The binder, an antibody Fv, covered a helical surface of Cmr5, a CRISPR type III-B protein from Aquificales. In this patch, phenylalanines, an alanine and a methionine lay beside polar and charged side chains.

Target sequence: MKTLEQERSNYAFKCISEIKELKDISFEKNASSLISKLGTLILTNGLGNTLAFLFAKGKDHHLEVIAIISNWLFRQEGQKEPGFKRDNVKNEIEKIMKKLVLDASVEQYMYYTEETLRLVNWLRRFSDAMLESGGENE

Starting design: VH: QVQLVQSGAEVKKPGASVKVSCKAFGYTFTKYLIHWVRQAPGQGLEWVGWIIPYNGVTKYAQKFQGRVTMTRDTSISTAYMELSRLRSDDTAVYYCARTDFLGEDLYFDVWGQGTMVTVSS VL: DIQMTQSPSSVSASVGDRVTIACRASQDIGNSLNWYQQRPGKAPQLLIYAASNLESGVPSRFSGSGSGTDFTLTINSLQPEDFATYYCQQLDLVGSTFGGGTKLEIK

Co-folded model of the target and the binder:
Amino acid sequence: MKTLEQERSNYAFKCISEIKELKDISFEKNASSLISKLGTLILTNGLGNTLAFLFAKGKDHHLEVIAIISNWLFRQEGQKEPGFKRDNVKNEIEKIMKKLVLDASVEQYMYYTEETLRLVNWLRRFSDAMLESGGENE
Amino acid sequence: QVQLVQSGAEVKKPGASVKVSCKAFGYTFTKYLIHWVRQAPGQGLEWVGWIIPYNGVTKYAQKFQGRVTMTRDTSISTAYMELSRLRSDDTAVYYCARTDFLGEDLYFDVWGQGTMVTVSS
Amino acid sequence: DIQMTQSPSSVSASVGDRVTIACRASQDIGNSLNWYQQRPGKAPQLLIYAASNLESGVPSRFSGSGSGTDFTLTINSLQPEDFATYYCQQLDLVGSTFGGGTKLEIK
Repeated sequence: MKTLEQERSNYAFKCISEIKELKDISFEKNASSLISKLGTLILTNGLGNTLAFLFAKGKDHHLEVIAIISNWLFRQEGQKEPGFKRDNVKNEIEKIMKKLVLDASVEQYMYYTEETLRLVNWLRRFSDAMLESGGENE
Repeated sequence: QVQLVQSGAEVKKPGASVKVSCKAFGYTFTKYLIHWVRQAPGQGLEWVGWIIPYNGVTKYAQKFQGRVTMTRDTSISTAYMELSRLRSDDTAVYYCARTDFLGEDLYFDVWGQGTMVTVSS
Repeated sequence: DIQMTQSPSSVSASVGDRVTIACRASQDIGNSLNWYQQRPGKAPQLLIYAASNLESGVPSRFSGSGSGTDFTLTINSLQPEDFATYYCQQLDLVGSTFGGGTKLEIK
């Protein structure tokens, strides 16, 4: 069947394709710019702080990235797809942070961080190829 | 067995357009990128662009922007490259090739046989 | 755009010789470098992907090395079927650039 790397790349491709299908060039540029910096943000500040920072910024592309990451990390909870969408992130942020910071063991948090970095590598790869670039709005 | 089969040779006059087809066999067409590469007589290989058959998204080399259009028809597993406003230096063999774009490493594992396009008055 | 400089443009060698072909990228491309062999009148065929991985069915006398900007293809103990043109290729999802080619001729 599919390896985890294949599942990760499939998910990343689906996410970037959905952004492209919005046909909103400003959103594409902003998303592309954020995704390009996301790995560095996580490595320097940690996953939890990065998500809190994105939520504080609160623009549509920040909320989209929070949703993409959260849906991936929590994709296996229960037998149904996670419902995190950028429109819902403001209502769900406390639940997301609780899962990542309060409820996670050290081993789980390290897993979430590594897994997010692997996902971000694929998101960057597809974003660079498919989305309009050059936005300065992080 | 996996293969890419291209349309036959074309002779065109300057200013015309040409559309080359590339039909895929033996694999899931929407899971691989289709690239187009050309080679003028006695010259090297030149990348023209790619198309993602799944969603139709394309990327073109800057040299060909505005003159090339890549499309596909997933119902018949076929990719197309159309080059307009032809000139004599567009005379080349045009190849299609595939890449598993979900793979960690990217390479052209299967090539079409090539289509000779000759542009002459 | 990434530029790929391939050298030499041609080499004359005998069966049994060892030949090394160089390829240099204008910027760091990691291991995103492939090698192809093209016989006259034929489509290119993959030899090596990701700088050093031998494609299935390619003889072990072929090897690739390098990363970053400097890459080599080595053919140990040339055989008659190895006289062809060889191309390096940088490839990512943004685009691709081929080297200028190296024609390997029989001495």

All structures here were predicted, and each verdict on binding was computed from them, not measured. Binder residues carry H: (heavy chain) or L: (light chain), target residues have no prefix, and numbering is sequential along each chain.

## Round 1

Three replacements, H:I52V, H:F101E and L:L93K, ranked far worse than the start, and the model could not place the variant reliably. H:I52 had rested against F13 and M130, H:F101 against F13, and L:L93 against R125, F126 and A129. Putting charges on this largely nonpolar surface was probably costly, though no single replacement could be blamed.

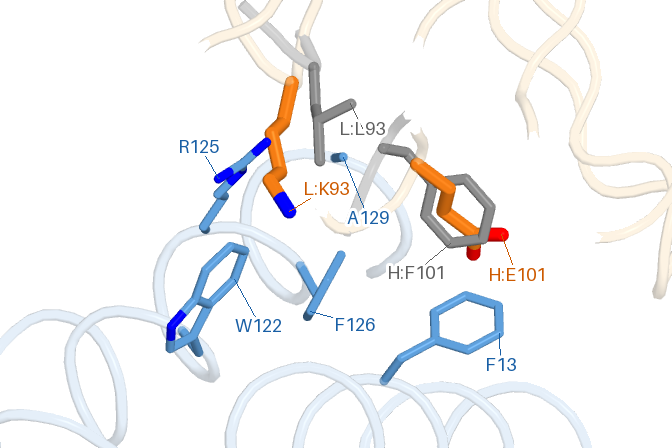
L:L93K and H:F101E, overlaid on the earlier pose near F13, R125, F126 and A129, with old side chains gray, new ones orange and target residues blue. Each close-up shows one of several predicted models, with close polar atoms joined by dashes; the text goes by what most predictions agree on, which may be fewer bonds.

## Round 2

H:F101P alone was predicted to destabilize the complex severely, leaving no dependable pose. This CDR-H3 phenylalanine had touched F13 while its backbone hydrogen-bonded to R125. Proline lacks both an aromatic ring and a backbone NH, and it may also have distorted the loop.

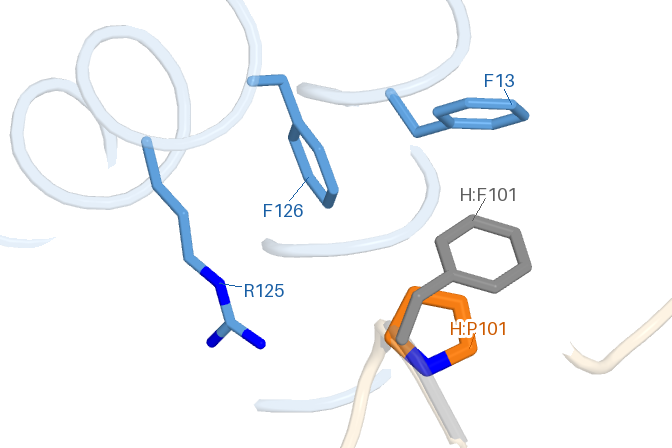
H:F101P on the earlier pose, with F13, R125 and F126.

## Round 3

With H:I52L, H:L102Y and L:L93K, the design was much less likely to bind, by the model. H:L102 had nestled among S9, F13 and F126, with a backbone hydrogen bond to S9. Tyrosine may have been too bulky there, but the new pose was uncertain, and both other replacements also altered contact residues.

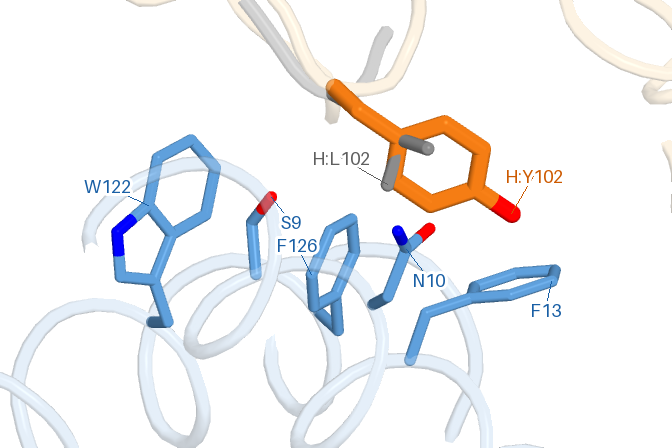
H:L102Y on the earlier pose, among S9, F13 and F126.

## Round 4

H:L106P was predicted to impair binding greatly. The leucine had leaned on R125, and the variant found no convincing placement. Losing that contact, constraining the CDR-H3 backbone, or both could account for this.

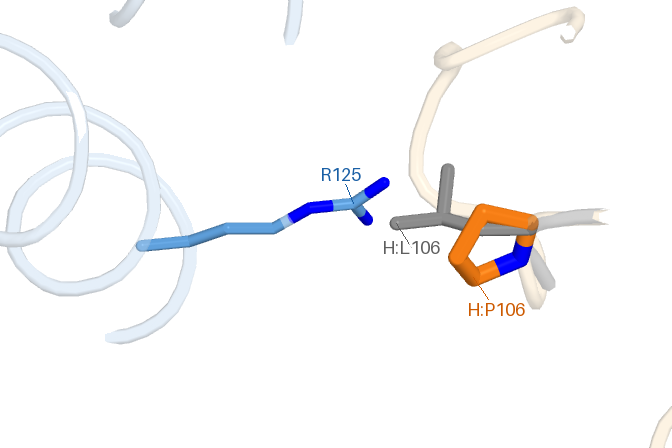
H:L106P on the earlier pose, beside R125.

## Round 5

The combination of H:G103S, L:E55Q and L:V94L ranked far worse, with no trustworthy pose. The backbone of H:G103 had hydrogen-bonded to R125, while neither light-chain residue had touched the target consistently. These contacts did not reveal which replacement was responsible.

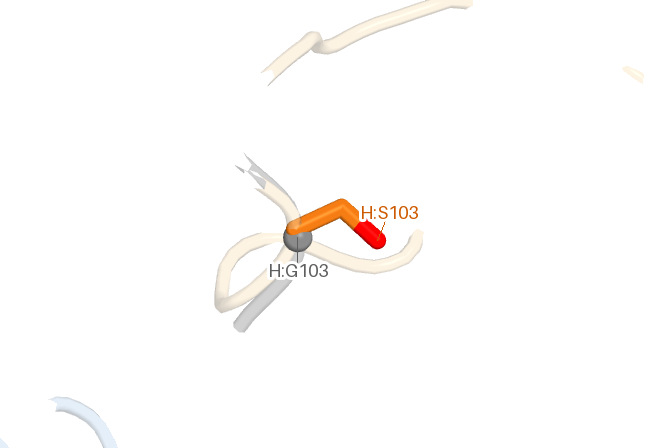
H:G103S on the earlier pose, with no target residue near enough to draw.

## Round 6

H:G103K was predicted to improve binding, and this design became the running best. The lysine kept the backbone hydrogen bond to R125, so that bond did not require glycine. Elsewhere, H:Y54 gained a contact with K14, and H:L106 lost its contact with R125. Since the new side chain found no partner itself, the benefit may have come from a shift in how the loops sat.

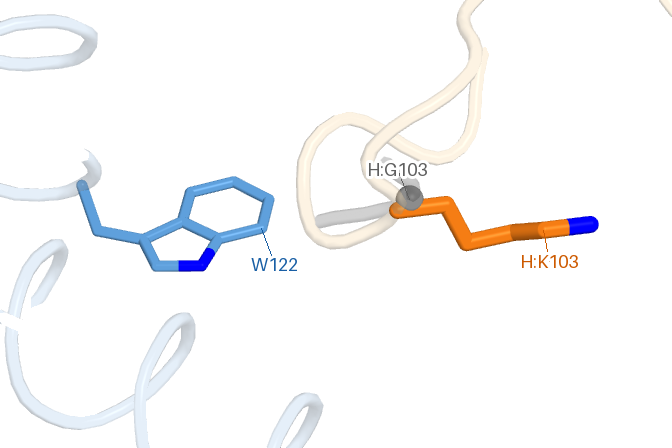
H:G103K, with W122.

## Round 7

Adding H:F101P, L:N53T and L:V94L gave a design predicted to bind far more weakly, in no settled orientation. In the running best, H:F101 lay against both F13 and F126, L:V94 grazed D128, and L:N53 had no lasting contact. Round 2 made the proline a plausible cause, though it was not isolated here.

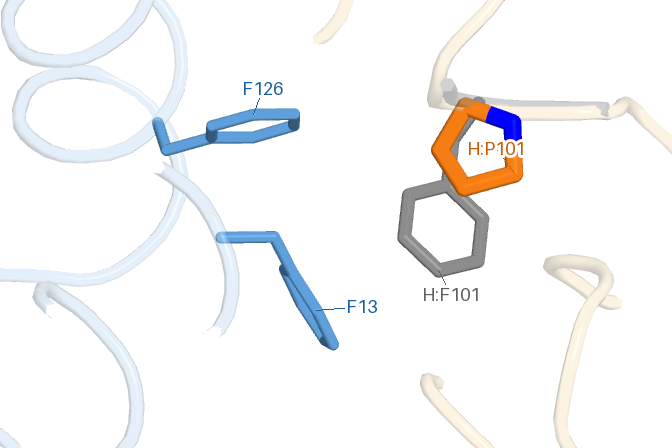
H:F101P on the earlier pose, facing F13 and F126.

## Round 8

H:F101P, now with L:L33F and L:S52T, ranked far below the running best. Where phenylalanine had pressed against F13 and F126, proline only brushed W122, R125 and F126, suggesting that it could not fill the same space. Neither light-chain position engaged the target steadily before or after.

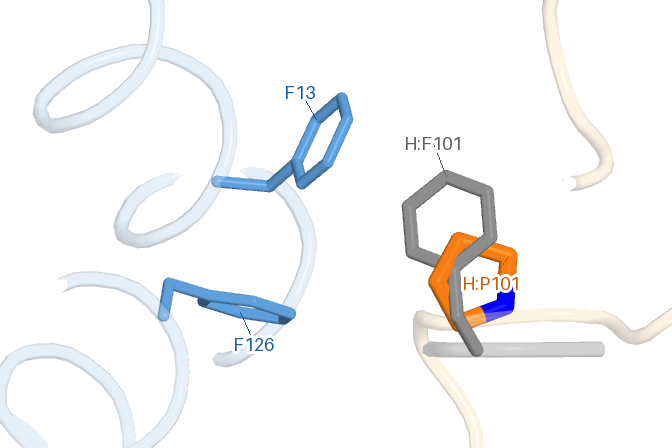
H:F101P, with F13 and F126.

## Round 9

On its own, L:V94L was predicted to destabilize the complex greatly. This CDR-L3 valine had only skimmed D128, and the leucine variant could not be positioned with confidence. So faint a contact did not explain so large an effect.

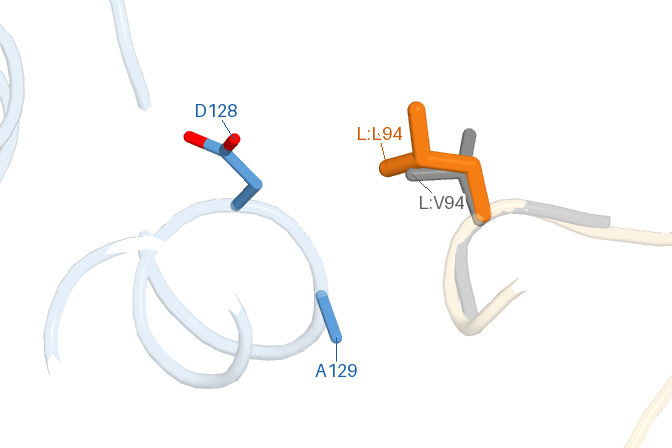
L:V94L on the earlier pose, near D128 and A129.

## Round 10

H:F101P alone made the running best much less likely to bind, by the model, and left its pose undetermined. Proline had now fared badly with either glycine or lysine at H:103, consistent with a need for the ring against F13 and F126, or for the original loop shape.

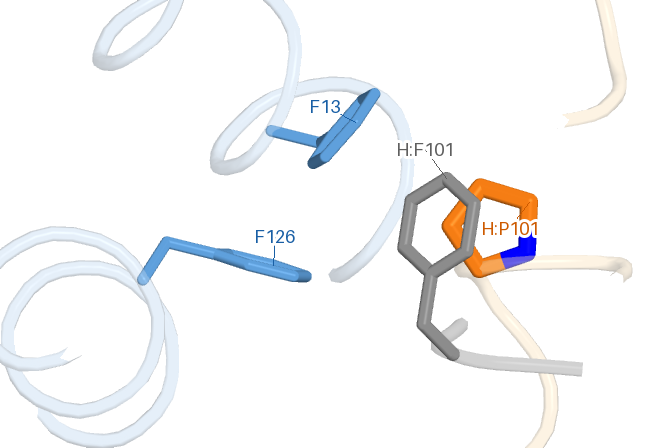
H:F101P beside F13 and F126.

## Round 11

H:P53A ranked about the same and was not kept. Neither residue at this CDR-H2 position made steady contact with the target, which may explain the tolerance. The neighbouring H:Y54 lost its contact with K14 at no evident cost.

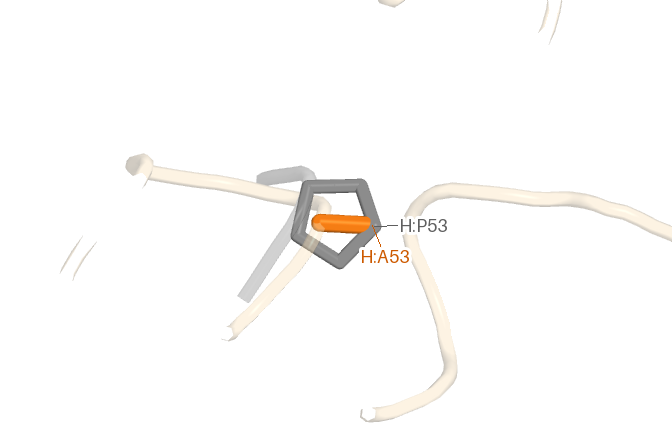
H:P53A, with no target residue close enough to show.

## Round 12

L:L93M left predicted binding essentially unchanged, so the running best retained leucine. Methionine, also nonpolar and similar in size, reached the same R125, F126 and A129. Meanwhile L:V94 settled against D128, and H:Y54 parted from K14.

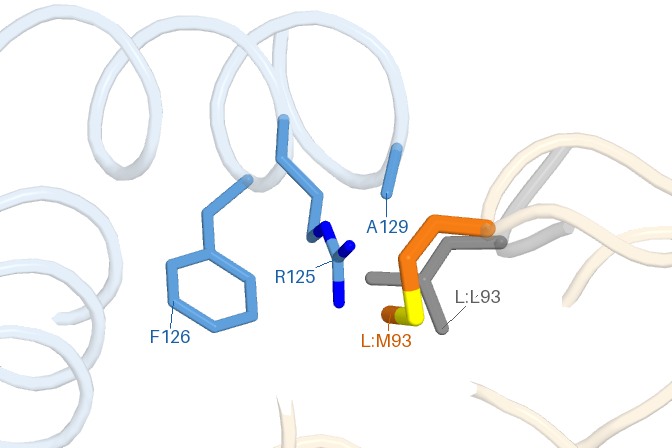
L:L93M, with R125, F126 and A129.

## Round 13

H:L102K was predicted to impair binding severely, and no reliable pose emerged. The leucine had by now been lying against S9, N10 and F13, its backbone still bonded to S9. Burying a lysine there would probably have stripped water from its charge without enough compensation.

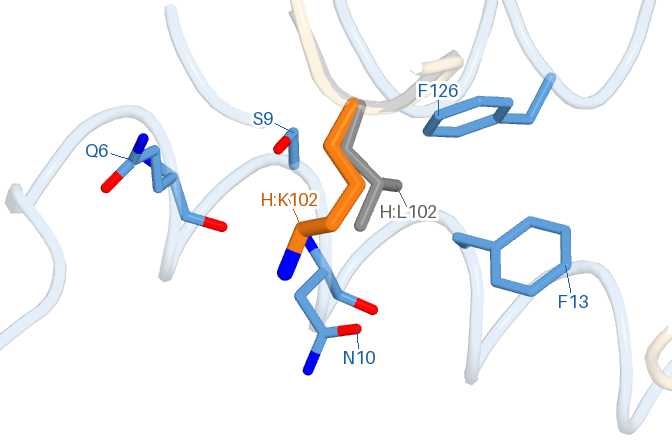
H:L102K on the earlier pose, near S9, N10, F13 and F126.

## Round 14

Together, H:K31D, L:L33F and L:V94L were predicted to stabilize the complex, and all three joined H:G103K in the running best. L:L94 made full contact with D128, which valine had only grazed, while H:K59 lost its hydrogen bond to the backbone of A129. Neither H:31 nor L:33 touched the target steadily before or after.

L:V94L alone had ranked far worse in round 9, so the longer side chain was not a sufficient explanation. One or both companions may have helped indirectly, through altered charge or loop support.

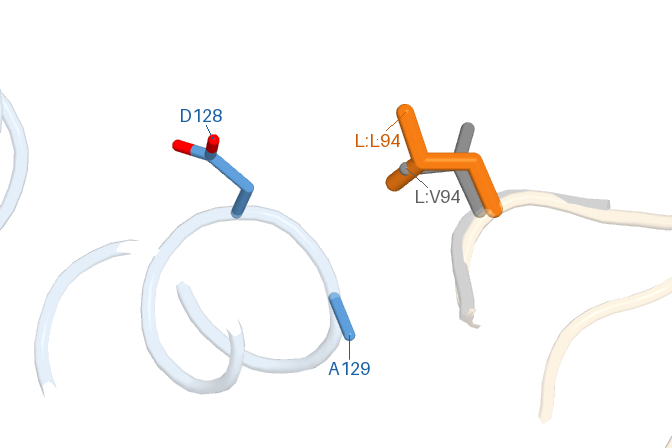
L:V94L, with D128 and A129.

## Round 15

H:K103N, L:L93I and the reversion L:F33L gave a design predicted to bind more weakly. Asparagine preserved the backbone bond to R125, but isoleucine, which branches closer to the backbone than leucine, held R125 and A129 without reaching F126. H:F101 gained a backbone bond to R125, and H:L102 a contact with F126. In CDR-H2, however, H:Y54 left K14, H:V57 left K20, and H:N55 lost its hydrogen bond to S17. The binder seemed to have shifted, though the cause could not be assigned to one replacement.

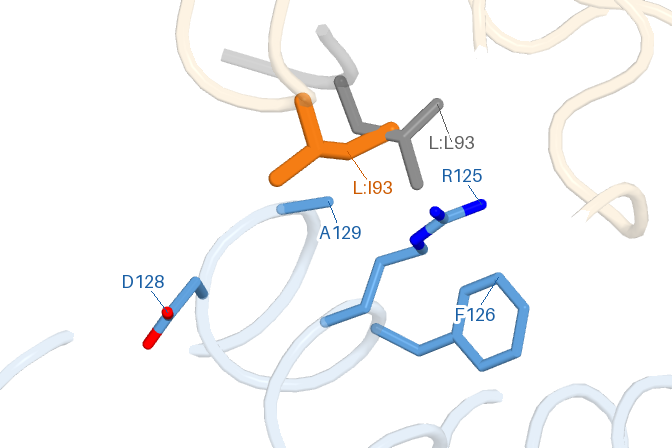
L:L93I, with R125, F126, D128 and A129.

## Round 16

H:W50V, H:Y54D and H:N55I ranked far worse and yielded no credible placement. H:W50 had covered A129, H:Y54 had met F13 and K14, and H:N55 had hydrogen-bonded to S17. Removing two aromatic side chains and a polar amide probably undid much of the CDR-H2 interface.

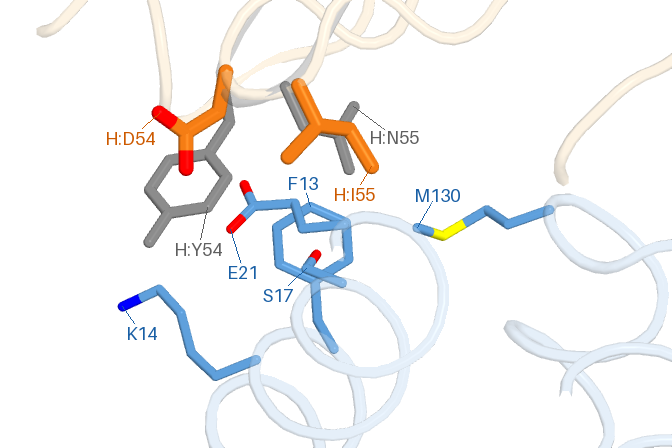
H:N55I and H:Y54D on the earlier pose, near F13, K14 and S17.

## What the predictions favored

The overall best was the round 14 design, carrying H:K31D, H:G103K, L:L33F and L:V94L. It ranked far better than the start, and its interface was predicted with confidence.

Final design: VH: QVQLVQSGAEVKKPGASVKVSCKAFGYTFTDYLIHWVRQAPGQGLEWVGWIIPYNGVTKYAQKFQGRVTMTRDTSISTAYMELSRLRSDDTAVYYCARTDFLKEDLYFDVWGQGTMVTVSS VL: DIQMTQSPSSVSASVGDRVTIACRASQDIGNSFNWYQQRPGKAPQLLIYAASNLESGVPSRFSGSGSGTDFTLTINSLQPEDFATYYCQQLDLLGSTFGGGTKLEIK

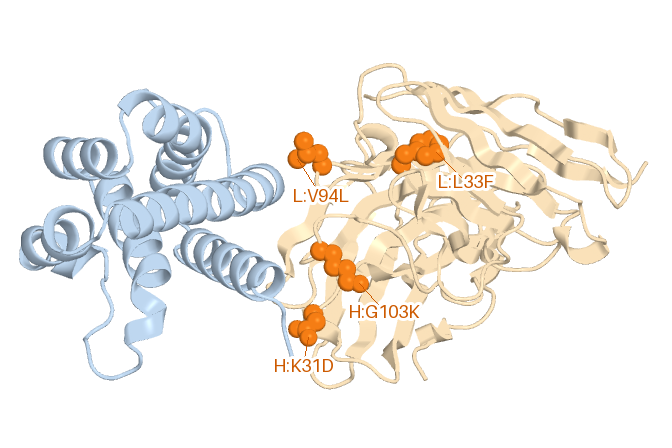
The final complex, with the target pale blue, the binder pale orange and side chains that differ from the start as orange spheres.

The predictions favored a nonpolar cover over F13, F126, A129 and M130: an aromatic ring at H:101, leucine at H:102, and leucine or methionine at L:93. CDR-H2 completed it with aromatic H:W50 and H:Y54 and aliphatic H:I52 and H:V57, while polar H:N55 bonded to S17, though none of these was tested alone.

Backbone hydrogen bonds tied H:L102 to S9, and H:K103 and H:E104 to R125, although H:E104 also sat near the like-charged E5. Lysine was preferred to glycine at H:103, and leucine at L:94, against D128, was favored only alongside H:K31D and L:L33F.

The predictions argued against proline at H:101 or H:106 and lysine at H:102. Less certainly, since the replacements came in groups, they also disfavored charges at H:101 or L:93, tyrosine at H:102, and loss of the CDR-H2 aromatics.